Biochemist: The target is galactoside O-acetyltransferase, or a portion of it: MRRIERFPSPGEKNSMQYFSRIVGLPRLSFNFLILSFCRYLPWLGLKNWLYRRLLNVQIGKNVSVGLMAMFDVFFPQLISIGENSIIGYNATVLTHEFLVREYRKGRVEIGRGVVIGNSTVILPGVSIGDGAVVGACSLVNKDIPAGVLAAGVPARVIRVLKDED

The starting design is an 88-residue minibinder: SSPAEIARRLRPLAREAIEFGKGFAPKFATFVAEGFAFLENEDKMSDEERRRTEARLERMAKQLKKDFLEFAAHIMRKYNKVMREANN

This is the structural model for those sequences.
Amino acid sequence: MRRIERFPSPGEKNSMQYFSRIVGLPRLSFNFLILSFCRYLPWLGLKNWLYRRLLNVQIGKNVSVGLMAMFDVFFPQLISIGENSIIGYNATVLTHEFLVREYRKGRVEIGRGVVIGNSTVILPGVSIGDGAVVGACSLVNKDIPAGVLAAGVPARVIRVLKDED
Amino acid sequence: SSPAEIARRLRPLAREAIEFGKGFAPKFATFVAEGFAFLENEDKMSDEERRRTEARLERMAKQLKKDFLEFAAHIMRKYNKVMREANN
């Protein structure tokens, strides 16, 4: 379902305890600094430029990333967002997961003209098709087809969107 | 080693981090400000002006990353050494 690479925990502790072996602390600190700055930056163009140049996020033209949005600190370069899409206030896009016995890594692909509702969480390894709308406060744990409205925890397709929608 | 002795050994690292920050913050602020100006004026630039500005900004970005990563690695190596010695 989700396109996930799985790695066993490096030792007996939960995998988060070994985070510095996965991505070194210098890189994580840099990513966190830039992401923290961008979270509170209201200038949409400048924010996207910083994501592209400093974190290697693939962001298309005219993408709007809302305030308080959080991109993955470990692998922000695994995020792509197609042109004209909106990432709502406080949305979270994850490309890694820590679990007790393993950690996981997965690319997130958000298409063109997509709306991600406020406070929605997108898990690693999913694709969201062009023109989809994901409702506020949703959990995206699987692919969302193009041109649909999806919402909920976990997100489910509610209906197909029409040109007049 | 006692907590007080560990703190004494770590104090110079804190001073190093403060001094790094004093040099880094203005450079980062300049990069952000120049990026903002570039984005506001991009459509009014000749192709030559745009290329020059982009190249300069790219060099600034690379240097900011390099400086930060090198310092972070340096400070973490020193911190880890202090803590290893304190736990023996």

What does the site look like?

Structural biologist: It is a largely helical, hydrophobic surface. The binder's first helix lies against target I34, F37, W43, L46, W49, L50 and L54. Its second covers target L25, P26, R27, S29, F30 and L33, and reaches W49, R53 and L54. These structures and all changes in binding are predictions, not measurements.

Biochemist: Each swap names a binder position and is made on the current lead. What does A72R do?

Structural biologist: A72, in the second helix, rests against target P26. The swap is expected to hurt. The candidate has no reliable pose, but arginine may be too large for a spot that suits a methyl group.

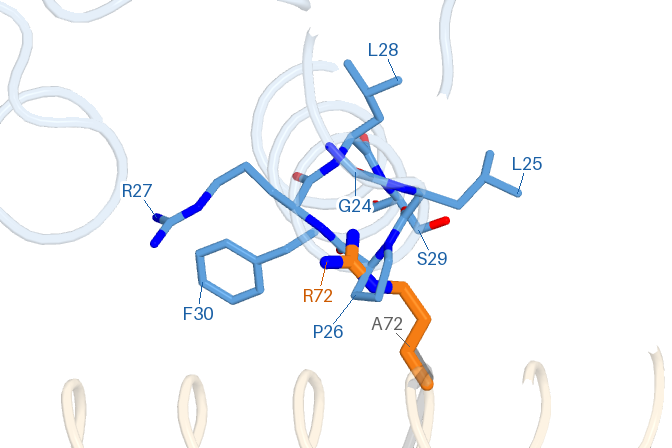
A72R laid onto the earlier pose near target P26 and R27, with the old side chain gray, the new one orange and target residues blue. Only one of the repeated predictions is pictured each time, with dashes for its possible hydrogen bonds; the text goes by what most predictions agree on, which may be fewer bonds.

Biochemist: And F68V, one turn away?

Structural biologist: F68 lies against target S29, F30 and L33. Valine is predicted to be harmful. Its placement is uncertain, though a short, branched side chain probably cannot cover the same patch.

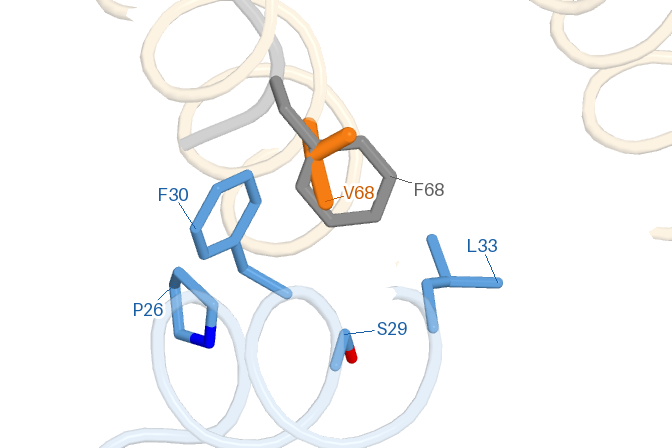
F68V beside target S29, F30 and L33.

Biochemist: What about F36Q, in the first helix?

Structural biologist: F36 touches target W43 and L46. Glutamine is expected to help, and this candidate becomes the current lead. Q36 keeps only the L46 contact. A polar residue may suit this edge, but the contacts alone don't explain the gain.

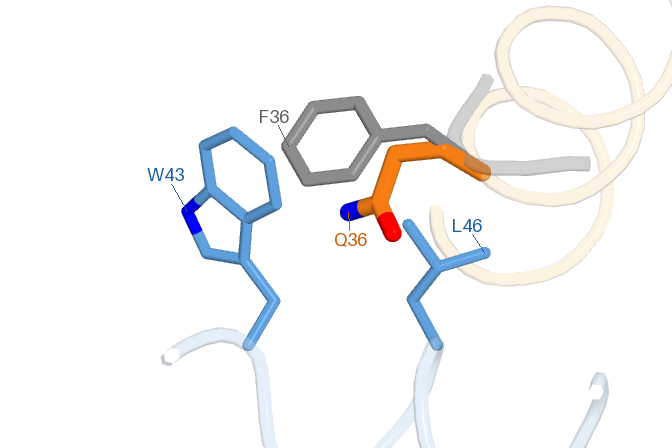
F36Q with target W43 and L46.

Biochemist: How does K65W fare?

Structural biologist: K65, in the second helix, leans on target F30 and L54 and hydrogen-bonds to the backbone of target R53. Tryptophan is predicted to be very harmful. No dependable pose emerges; a rigid ring system may be unable to replace lysine's flexible reach.

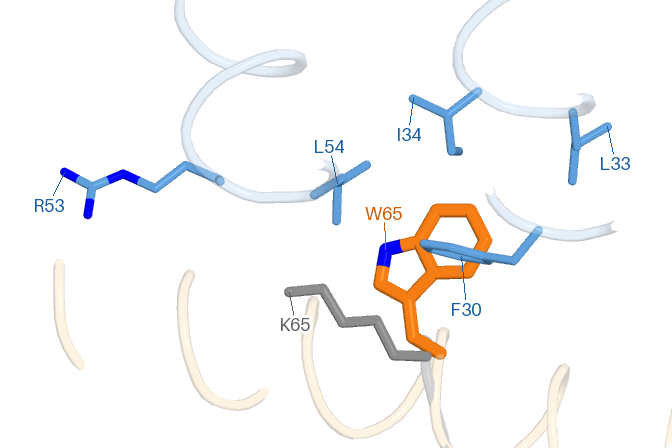
K65W laid onto the earlier pose near target F30, R53 and L54.

Biochemist: And a smaller ring, K65F?

Structural biologist: It replaces the same lysine contacts, and is also expected to hurt badly. The geometry is unresolved, but phenylalanine's side chain cannot donate that hydrogen bond, which may contribute.

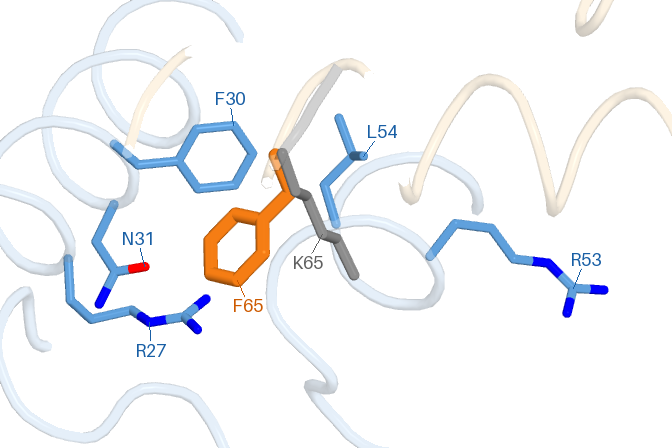
K65F laid onto the earlier pose near target F30, R53 and L54.

Biochemist: What if F31M comes with K65V?

Structural biologist: F31, in the first helix, meets target W49, L50 and L54, while K65 spans target F30, R53 and L54. The pair is predicted to be harmful. Neither new residue can be placed reliably, and neither can be blamed alone.

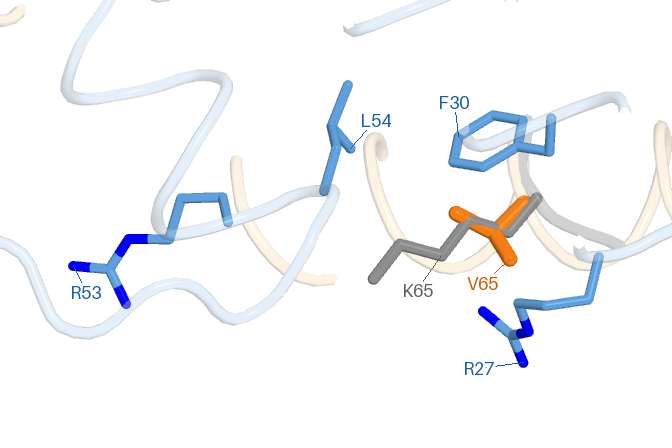
K65V with target R27, F30, R53 and L54.

Biochemist: What does F68M do?

Structural biologist: Here again the ring on target S29, F30 and L33 is replaced. Methionine is expected to hurt a great deal. There is no trustworthy pose, but with valine also losing, the patch seems to want a broad aromatic surface beyond mere hydrophobicity.

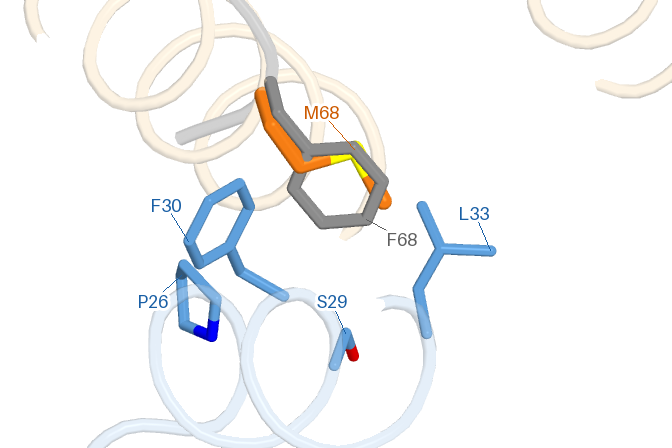
F68M beside target S29, F30 and L33.

Biochemist: And next door, L69D?

Structural biologist: L69 sits against target P26 and R27. Aspartate is predicted to be harmful. Its contacts are uncertain; it may be too short to preserve the packing while pairing with the arginine.

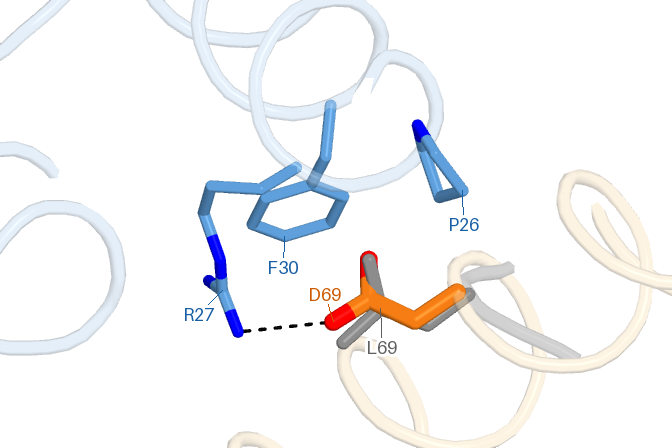
L69D near target P26, R27 and F30.

Biochemist: How about F24W?

Structural biologist: F24, in the first helix, only grazes target L33. The swap is predicted to be helpful and joins the current lead. W24 settles against L33, so the larger ring probably closes a gap.

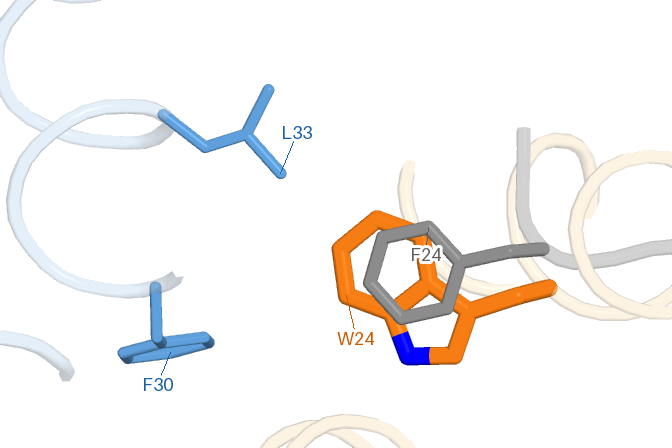
F24W with target F30 and L33.

Biochemist: What happens with L39Y and A61R together?

Structural biologist: L39, in the first helix, contacts target L46 and W49; A61, in the second, just brushes target R53 and L54. Together the swaps are expected to hurt severely. The pose is unclear. Tyrosine might crowd its neighbors, or arginine might repel R53, but the effects cannot be separated.

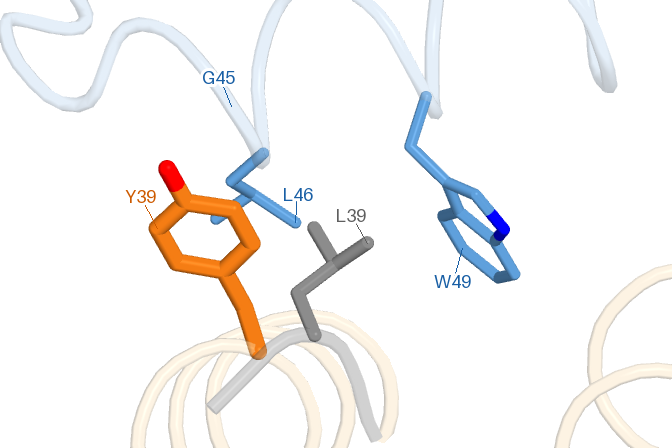
L39Y near target G45, L46 and W49.

Biochemist: And E54D?

Structural biologist: Binder E54, in the second helix, has no consistent contact with the target. Shortening it is expected to help, so the current lead takes this swap. D54 forms a salt bridge with target R53, perhaps because the shorter chain holds its charge in a better position.

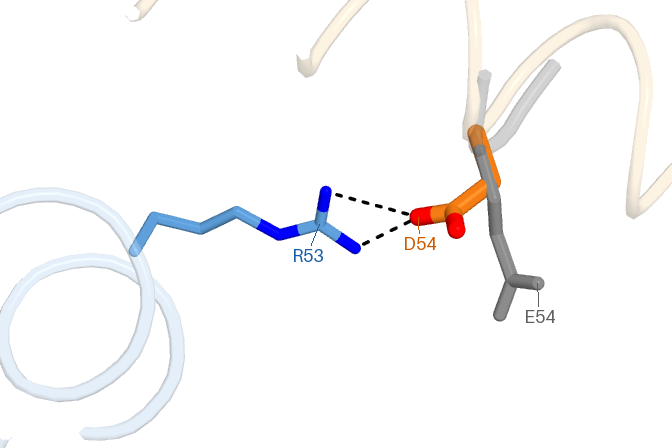
E54D with target R53.

Biochemist: What does V32F do?

Structural biologist: In the current lead, V32 on the first helix touches target F37 and L46. Phenylalanine is predicted to be very harmful. It keeps both contacts and adds target L41, W43 and L50, so touching more is not necessarily better. Accommodating the ring may disturb the surrounding fit.

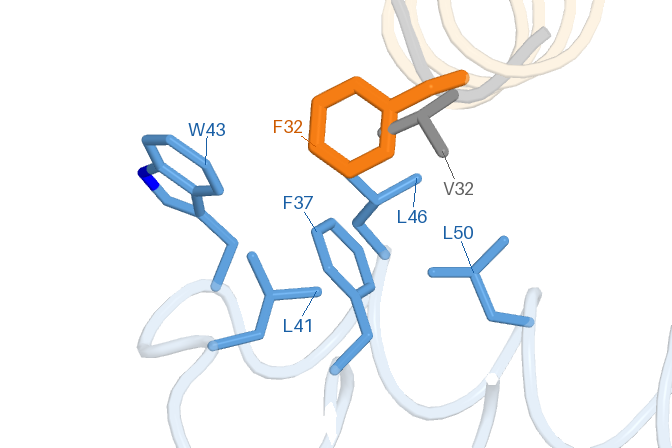
V32F among target F37, L41, W43, L46 and L50.

Biochemist: How does K65R compare?

Structural biologist: The lysine still meets target F30, L54 and the R53 backbone. Arginine is predicted to be harmless but no improvement, so lysine stays. R65 keeps F30, loses the other contacts and approaches the like-charged target R27. A long, flexible, positive side chain may be what this position needs.

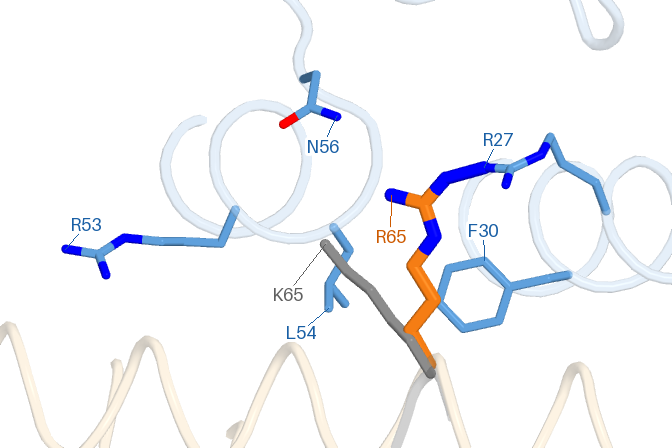
K65R near target R27, F30, R53 and L54.

Biochemist: What about F31L with E58D?

Structural biologist: F31 lies on target W49, L50 and L54, and E58, in the second helix, forms a salt bridge with target R53. This candidate is expected to help, and both swaps enter the current lead. L31 keeps W49 and L54, binder V32 picks up L50, and D58 retains the bridge. Binder K65 moves its hydrogen bond from the backbone of target R53 to that of L54, stops packing against L54 and nears target R27. This candidate alone cannot say which swap matters.

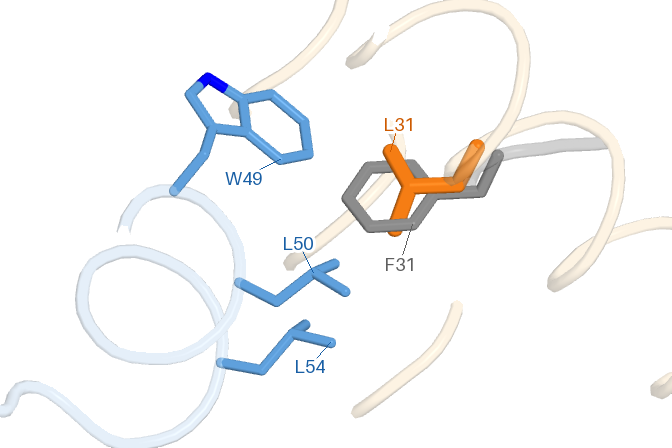
F31L with target W49, L50 and L54.

Biochemist: And L69E?

Structural biologist: L69 now touches target P26, R27 and F30. Glutamate is expected neither to help nor to hurt, so leucine remains. E69 loses F30 but keeps P26 and R27, forming a salt bridge with the latter. Binder K65 also comes to rest on R27 and loses its backbone hydrogen bond. The gains and losses may cancel, and glutamate's extra length could explain why it is tolerated where aspartate is not.

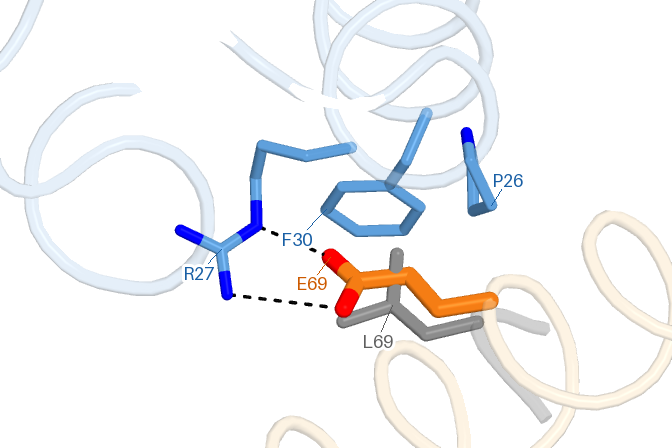
L69E beside target P26, R27 and F30.

Biochemist: What does L31F do on its own?

Structural biologist: L31 contacts target W49 and L54. Restoring phenylalanine is predicted to be harmless, with no gain, and the current lead keeps leucine. F31 takes target L50 back from binder V32. Since the two residues fare alike here, E58D probably supplies the benefit of the earlier pair.

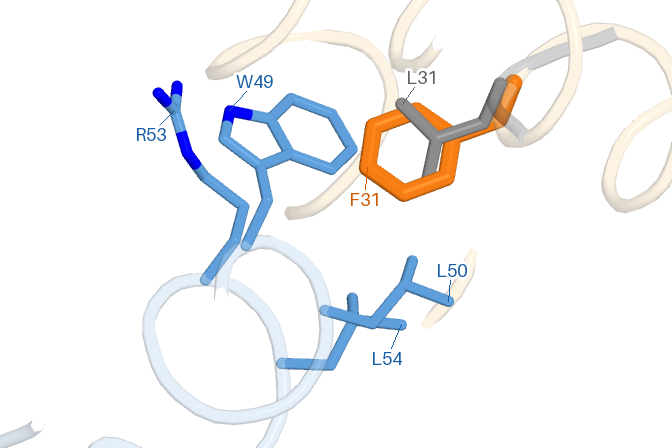
L31F near target W49, L50, R53 and L54.

Biochemist: Which candidate is best overall?

Structural biologist: The one carrying F24W, F31L, F36Q, E54D and E58D, which has a confidently modelled interface and is predicted to bind far better than the start: SSPAEIARRLRPLAREAIEFGKGWAPKFATLVAEGQAFLENEDKMSDEERRRTDARLDRMAKQLKKDFLEFAAHIMRKYNKVMREANN

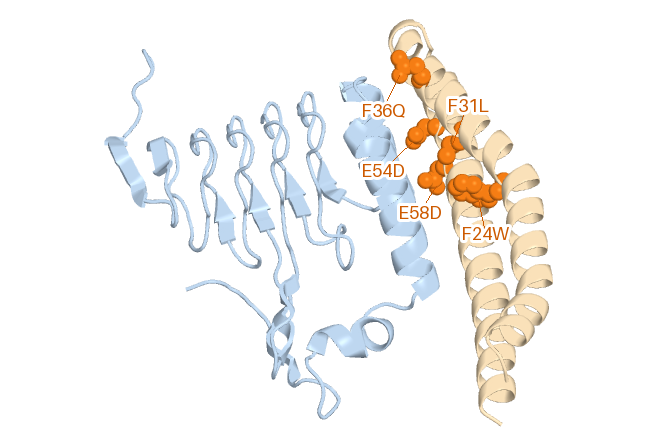
The final complex, with the target pale blue, the binder pale orange and side chains that differ from the start as orange spheres.

Biochemist: So what does this target want from a binder?

Structural biologist: The predictions favor a closely fitted hydrophobic face with acidic residues beside it. On the first helix, that means a large ring at 24 for target L33, leucine or phenylalanine at 31 for target W49 and L54, compact valine at 32, and glutamine over phenylalanine at 36. Binder F28, L39, L57 and M76 also supply packing, though none is varied alone.

On the second helix, they favor aspartates at 54 and 58 for target R53, lysine or arginine at 65, phenylalanine at 68, leucine or glutamate at 69, and small alanine at 72 against target P26. They argue against rings at 32 or 65, valine or methionine at 68, aspartate at 69 and arginine at 72, and against the pairs F31M with K65V and L39Y with A61R.